# Shaping a minibinder for a tetratricopeptide repeat protein

A phenylalanine lies on the helical face of this target, a tetratricopeptide repeat protein from *Schlegelella aquatica*, amid leucines, prolines and charged side chains. A 70-residue minibinder is modelled against that face. All structures and outcomes here are computational predictions, and real binding may differ.

Target: MPPASLLPTVRWSAAVLVLALCGGALPARADESAQVQALLRQGQTAEALLRVERALAQQPTDHRLRFLKGVVLAEQGKSSEAIALFSQLVQERPELPEPYNNLGVVLAQSGQLDKARAAFEMAVRLKPDYATAHENLGDVHAKLAAQSYGRAADLSPGQPGVTAKLEAARKLASGRVTALPPSGAR

Starting binder: MPLTREEELEARLRALDARIDRLQRRSMRHRAAGGGGQDALDADLDIEQAFEARVEMRETEEELRRLRAR

Co-folded model of the target and the binder:
Amino acid sequence: MPPASLLPTVRWSAAVLVLALCGGALPARADESAQVQALLRQGQTAEALLRVERALAQQPTDHRLRFLKGVVLAEQGKSSEAIALFSQLVQERPELPEPYNNLGVVLAQSGQLDKARAAFEMAVRLKPDYATAHENLGDVHAKLAAQSYGRAADLSPGQPGVTAKLEAARKLASGRVTALPPSGAR
Amino acid sequence: MPLTREEELEARLRALDARIDRLQRRSMRHRAAGGGGQDALDADLDIEQAFEARVEMRETEEELRRLRAR
């Protein structure tokens, strides 16, 4: 005798809901993310912040919205606030790699290069194929190298090997490094 | 034939993983294109969308884990 509970109205309600969603209804968070992104692309960072804060008032613990707010704060140059927000996210969800990557970016922008390196290292440890985090880690290593070579040059002026290394590191760290030669250029 | 719930969740995980990979590659292309201005913003927004997909992927993994434990 089959149990009547295997045909609950809940199953039919779920099927109807799926059909309604195929009609283009989006979750409220997805709509808000798209609106905030559009405002950022238009240069309206203050309105983007207001919109994401309104969304968070409705869902204060939503990690997606908090990450999005971190992006908005970083775009406004509010590095300390963005650092605090991404730091909270990595504490709450230490297994997710993207908040570590974005924490590293804002730390590097604020000149905290050692902390930025540690954040990028965590991102690549959590996701070994995270190409963005690997490039950011390389960029921060180049900045740290330039910092150290700069100190060596200040302490021992006229050392030609140090001067050459400093110039190479500065070029790499600036993002204006000339393209590496093709493999056949040697 | 309609998919089972387990098969739907497995298919969703594959789709989310592929979406994260595409967003990461697109972010890298934007970074390579200029490193500043609109390209830098688009790269950051691709990472934000990847994070949204990652959270959904973890939620989907948890649901699948609970389903398989029954």

Substitutions are always in the binder. Each design is built on and compared with the reference, the best design so far, initially the starting binder.

## 1. Met28→Lys and Ala50→Pro

Met28 rests on target Ala131, Thr132 and Glu135, while Ala50 grazes target Glu98. Does this design hold on more tightly?

Seemingly not; its predicted grip loosens greatly, and no reliable pose emerges. Proline lacks the backbone hydrogen a helix needs and may disrupt helix 2, though lysine could share the blame.

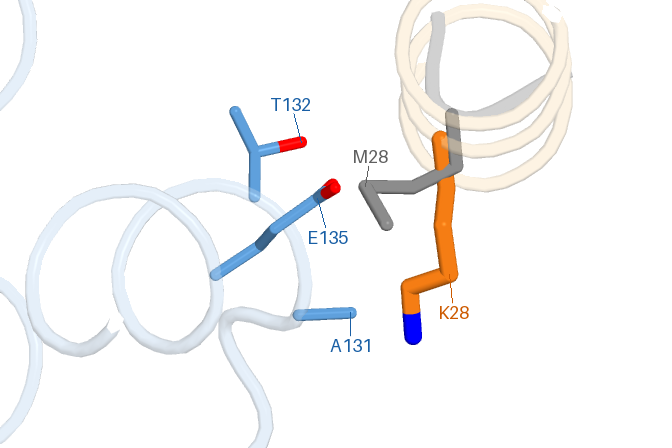
Met28→Lys overlaid on the reference pose by target Ala131, Thr132 and Glu135, with the old side chain gray, the new orange and the target blue. Each close-up shows one of several predicted models, with close polar atoms joined by dashes; the text follows the consensus of the predictions, so the two can differ.

## 2. Phe51→Tyr and Glu52→Pro

Phe51 nestles among target His63, Arg64, Phe67, Leu96, Glu98 and Pro99. Glu52 hydrogen-bonds to target Ser33 and leans on Arg64. What are these substitutions likely to do to binding?

Likely diminish it severely; the model cannot place the binder with confidence. Tyrosine's hydroxyl may crowd the pocket, or proline may bend the helix beside it.

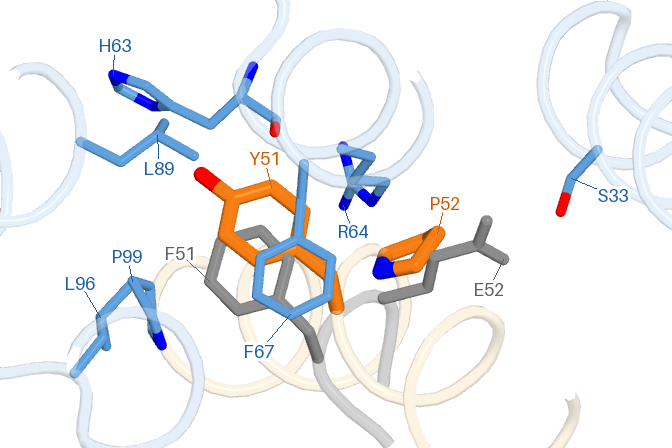
Phe51→Tyr and Glu52→Pro overlaid on the reference pose near target Ser33, Arg64 and Phe67.

## 3. Asp42→Pro and Phe51→Arg

Asp42 forms a salt bridge with target Arg41, and Phe51 fills the pocket by target Phe67. Should I worry about binding?

Yes, it is predicted to worsen sharply, with no dependable pose. Proline cannot keep the bridge, and arginine would push positive charge into a partly nonpolar pocket beside target Arg64.

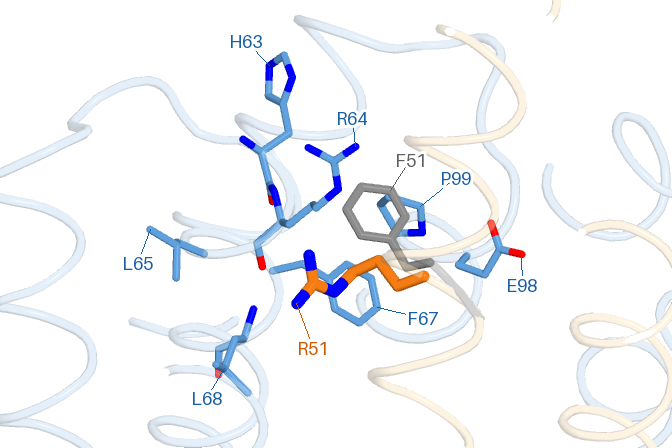
Phe51→Arg overlaid on the reference pose among target His63, Arg64 and Phe67.

## 4. Asp42→Tyr and Arg54→Asp

Asp42 pairs with target Arg41. Arg54 lies along target Leu96 and Pro97 and bridges to Glu98, close to Lys127. Suppose both substitutions were present: would this be a poorer binder?

Yes, a far poorer one in the prediction, with its placement uncertain. Neither salt bridge could survive, and Asp54 might repel target Glu98.

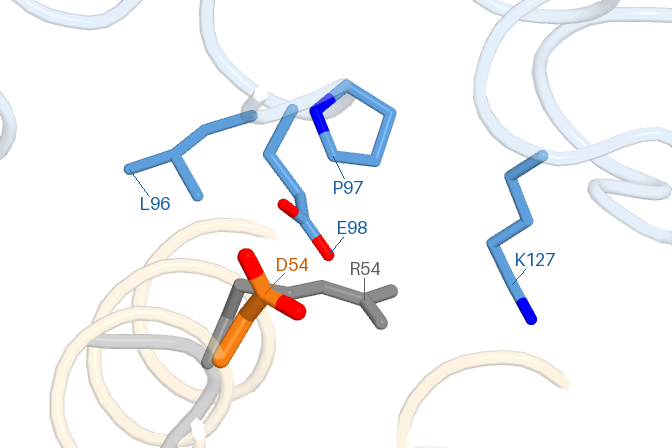
Arg54→Asp overlaid on the reference pose near target Leu96, Pro97, Glu98 and Lys127.

## 5. Arg31→Lys and Glu52→Asp

Arg31 touches target Thr132, hydrogen-bonds to Asn136 and bridges to Glu135 and Asp139. Glu52 meets target Ser33 and Arg64. Would this design bind less well than the reference?

Yes, it is expected to. Lys31 keeps its bonds to target Asn136 and Asp139 but loses Thr132 and the Glu135 bridge. Asp52 gains a bridge to target Arg64 but loses Ser33. Both charges are preserved, so reach and shape probably matter.

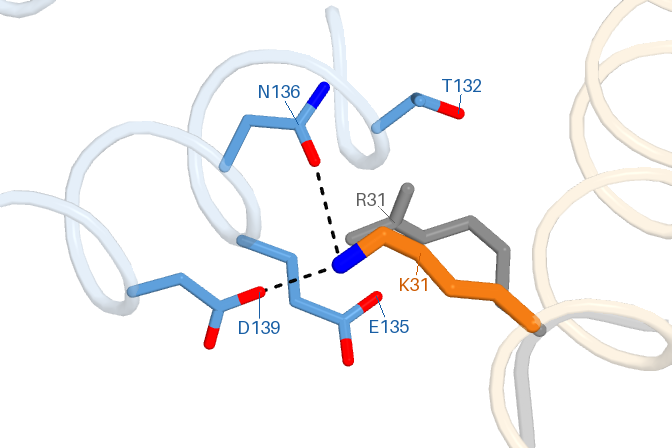
Arg31→Lys beside target Thr132, Glu135, Asn136 and Asp139.

## 6. Ala40→Lys and Leu41→Ile

Binder Ala40 has no lasting contact, while binder Leu41 sits against target Leu40 and Arg41. Is the grip any tighter?

Seemingly yes; predicted binding improves, and this becomes the reference. Lys40 forms a salt bridge with target Glu75, Ile41 keeps leucine's partners, and binder Leu45 now reaches target Leu40. The charge pairing and the closer packing may both help.

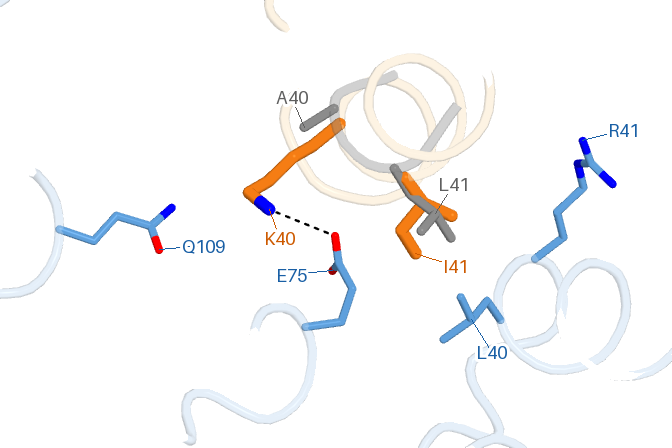
Ala40→Lys and Leu41→Ile near target Leu40, Arg41 and Glu75.

## 7. Arg31→Leu and Glu52→Ala

In the new reference, Arg31 engages target Thr132, Glu135 and Asn136. Glu52 hydrogen-bonds to target Ser33 and Gln37 and touches Arg64. What is the likely effect on binding?

A large predicted loss. Leu31 touches target Arg176 instead, and Ala52 retains only Arg64. Binder Glu48 also loses target Val71, and binder Glu59 its bridge to target Arg64. Nonpolar side chains apparently cannot replace these polar links.

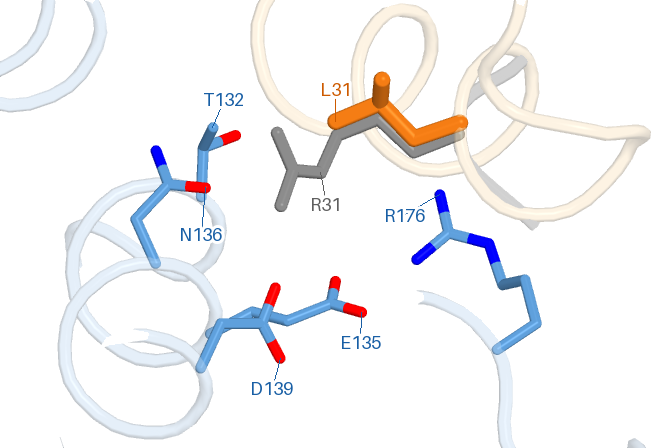
Arg31→Leu with target Glu135, Asn136 and Arg176.

## 8. Leu45→Glu and Glu56→Gly

Leu45 lies against target Gln37, Leu40 and Arg41, whereas Glu56 only brushes target Arg64. Is there reason to fear for binding?

Yes, it is predicted to fall steeply, and no convincing complex forms. Glutamate probably suits target Leu40 poorly, even with Arg41 nearby, and glycine may loosen the helix.

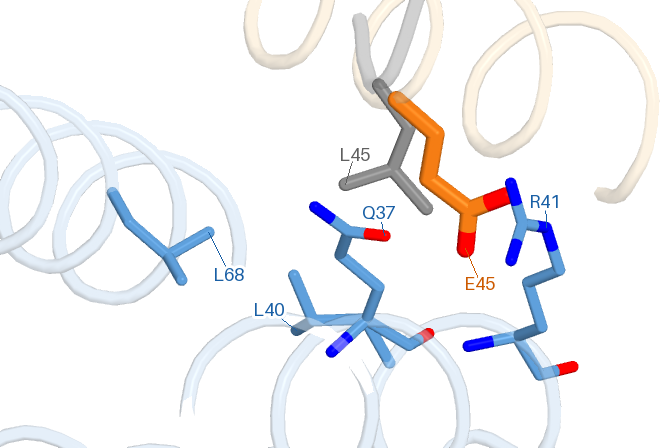
Leu45→Glu overlaid on the reference pose near target Gln37, Leu40 and Arg41.

## 9. Ile41→Asn and Leu45→Asn

Together, binder Ile41 and Leu45 cover target Leu40 and Arg41, with Leu45 also reaching Gln37. Suppose both were asparagine: would binding suffer?

Yes, badly, according to the model, which settles on no pose. Short polar amides probably make poor cover for a leucine and the hydrocarbon stem of an arginine.

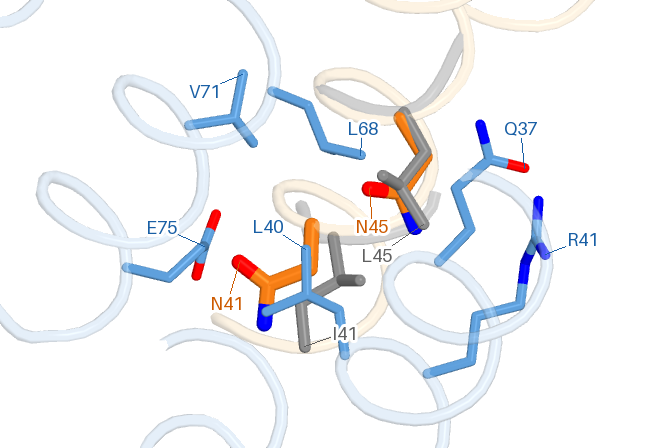
Ile41→Asn and Leu45→Asn overlaid on the reference pose by target Leu40 and Arg41.

## 10. Phe51→Asp and Glu52→Ala

Phe51 occupies the pocket by target Phe67, and Glu52 bonds to target Ser33 and Gln37. Would this pair bind less well than the reference?

Yes, far less well in the prediction, with no trustworthy pose. Design 7 keeps a pose despite carrying Ala52, which points to Asp51. It would plausibly leave the pocket underfilled and set an acid near target Glu98.

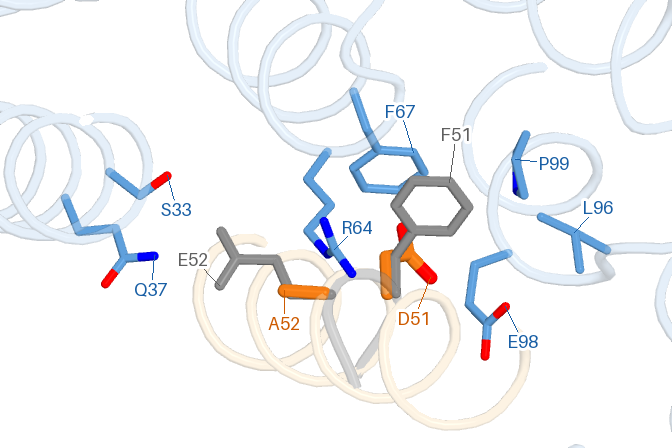
Phe51→Asp and Glu52→Ala overlaid on the reference pose near target Ser33, Phe67 and Glu98.

## 11. Ile47→Tyr and Arg54→Tyr

Ile47 rests on target Glu98, while Arg54 bridges to that residue and lines Leu96 and Pro97. Do the tyrosines hold on more tightly?

Seemingly not; the modelled grip is much weaker and the pose unresolved. The bulky rings may not fit, and tyrosine, like aspartate in design 4, cannot supply the charge that pairs with target Glu98.

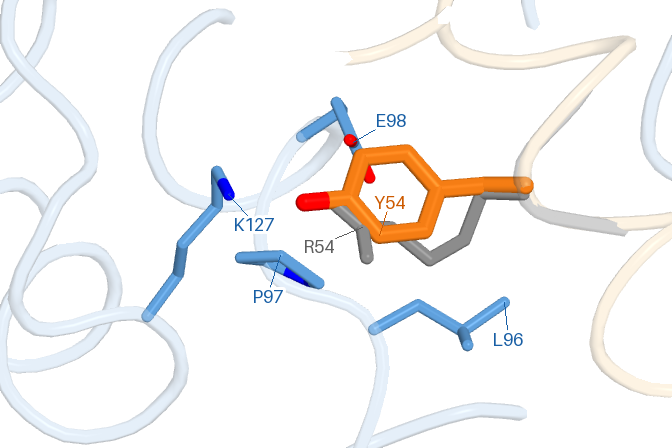
Arg54→Tyr overlaid on the reference pose by target Leu96, Pro97 and Glu98.

## 12. Gln24→Glu

Gln24, in helix 1, leans on target Tyr130. What is this substitution likely to do to binding?

Likely enhance it, so Glu24 is carried into the reference. Nearly identical in shape to glutamine, it keeps target Tyr130 and adds a salt bridge to Lys127. That attraction appears to outweigh the like charge of target Glu98 nearby.

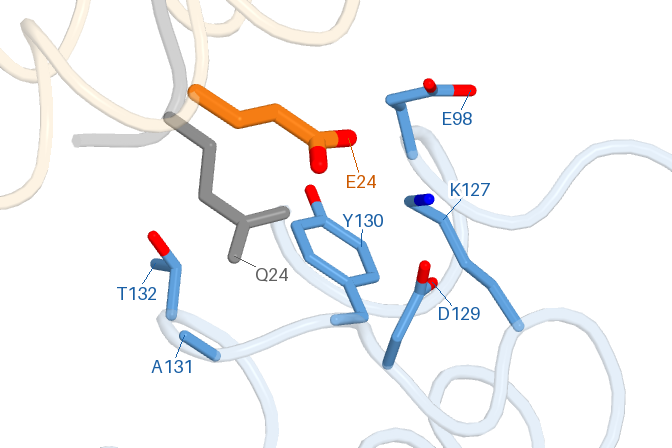
Gln24→Glu near target Glu98, Lys127 and Tyr130.

## 13. Ile41→Leu

Binder Ile41 touches target Leu40 and Arg41. Should I worry about restoring the original leucine?

Yes, binding is predicted to worsen. Leucine keeps both partners and adds target Glu75, and binder Gln49 gains a hydrogen bond to target Gln37, but binder Leu45 loses target Leu40. Isoleucine's branching may let its neighbour seat better, suggesting that it contributes to the gain in design 6.

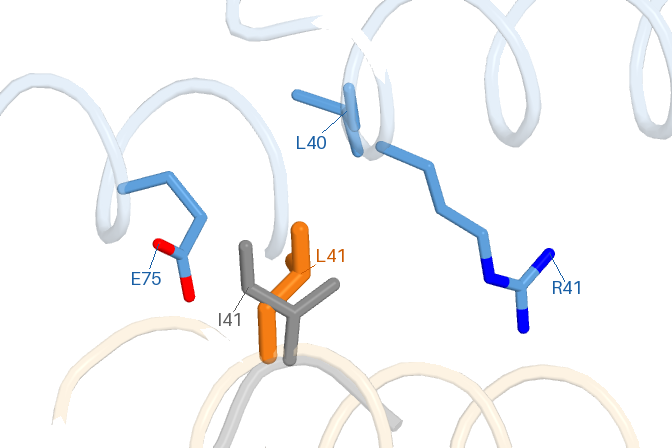
Ile41→Leu beside target Leu40, Arg41 and Glu75.

## 14. Asp42→Pro

Asp42 makes its salt bridge with target Arg41. Suppose proline alone were introduced: would this be a poorer binder?

Yes, the model expects so. Pro42 has no lasting contact, and binder Ile41 trades target Arg41 for Glu75. The missing bridge is a likely cause, perhaps with helix strain. The loss is milder than in design 3, hinting that Arg51 adds to the damage there, although the references differ.

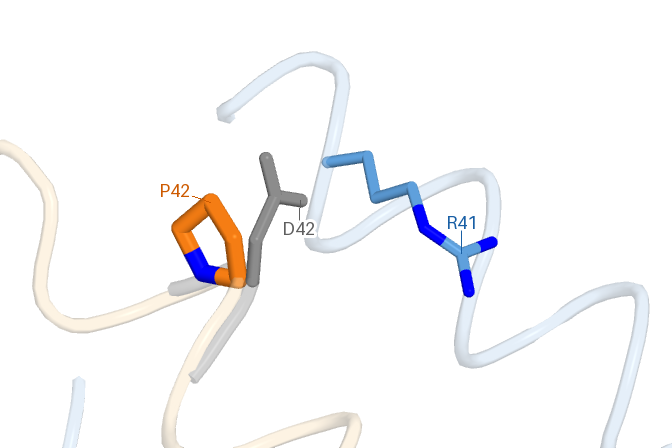
Asp42→Pro next to target Arg41.

## 15. Met28→Gln and Asp44→Leu

Met28 covers target Ala131 and Thr132, while Asp44 sits near the like-charged target Glu75. Would this design bind less well than the reference?

Yes, it is predicted to. Gln28 keeps target Ala131 and hydrogen-bonds to Thr132, Leu44 skims target Glu75, and binder Ile41 reaches it too. These contacts do not explain the loss, though methionine's nonpolar surface may be missed.

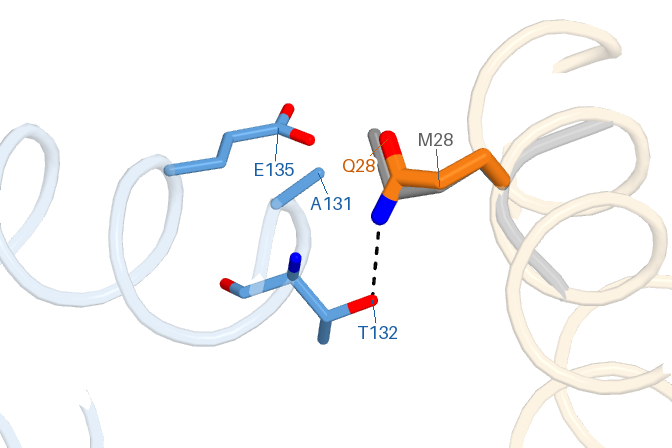
Met28→Gln with target Ala131, Thr132 and Glu135.

## 16. Gly35→Pro and Asp44→Thr

Gly35 lies in the binder's loop without a regular target partner, and Asp44 faces target Glu75. Does this design hold on more tightly?

Seemingly yes; predicted binding improves, and both substitutions stay. Pro35 still makes no steady contact, Thr44 lightly touches target Val71 and Glu75, and binder Ile41 gains target Glu75. Proline may stiffen the loop while threonine relieves repulsion. Neither can be credited alone, and design 15 also removes that charge without a net gain.

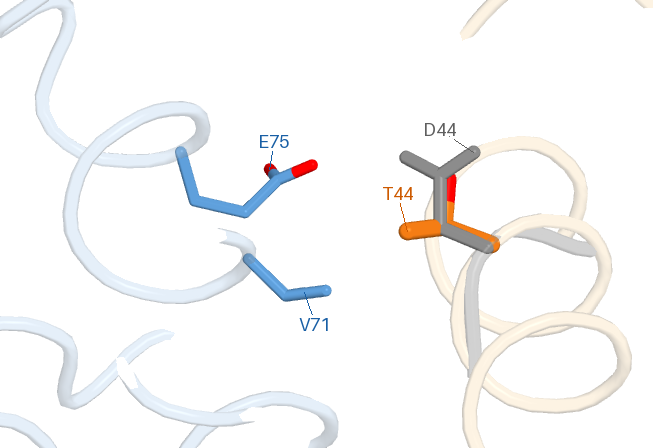
Asp44→Thr near target Val71 and Glu75.

## What does this target want from a binder?

Design 16 is the best overall, combining Gln24→Glu, Gly35→Pro, Ala40→Lys, Leu41→Ile and Asp44→Thr. It is predicted to bind far better than the start, with a confidently modelled interface.

Final binder: MPLTREEELEARLRALDARIDRLERRSMRHRAAGPGGQDKIDATLDIEQAFEARVEMRETEEELRRLRAR

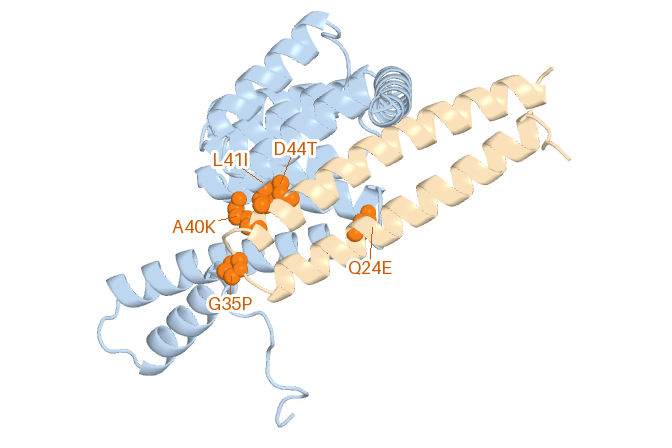
The final complex, with the target pale blue, the binder pale orange and the substituted side chains as orange spheres.

The predictions favor a nonpolar core: binder Phe51 in the pocket by target Phe67, Ile41 and Leu45 over target Leu40, and Met28 on target Ala131 and Thr132.

Around it they favor complementary charges. Binder Glu24 pairs with target Lys127, Arg31 with target Glu135, Lys40 with target Glu75, Asp42 with target Arg41, and Arg54 with target Glu98. Binder Glu48 and Glu52 supply hydrogen bonds to target Gln37 and Ser33. Neutral Thr44 together with Pro35 in the loop also scores as a gain.

The predictions disfavor polar replacements in the core, shortening or removing the charged side chains at binder positions 31, 52 and 54, and proline within helix 2. Most of these changes occur in pairs, so their individual costs remain uncertain.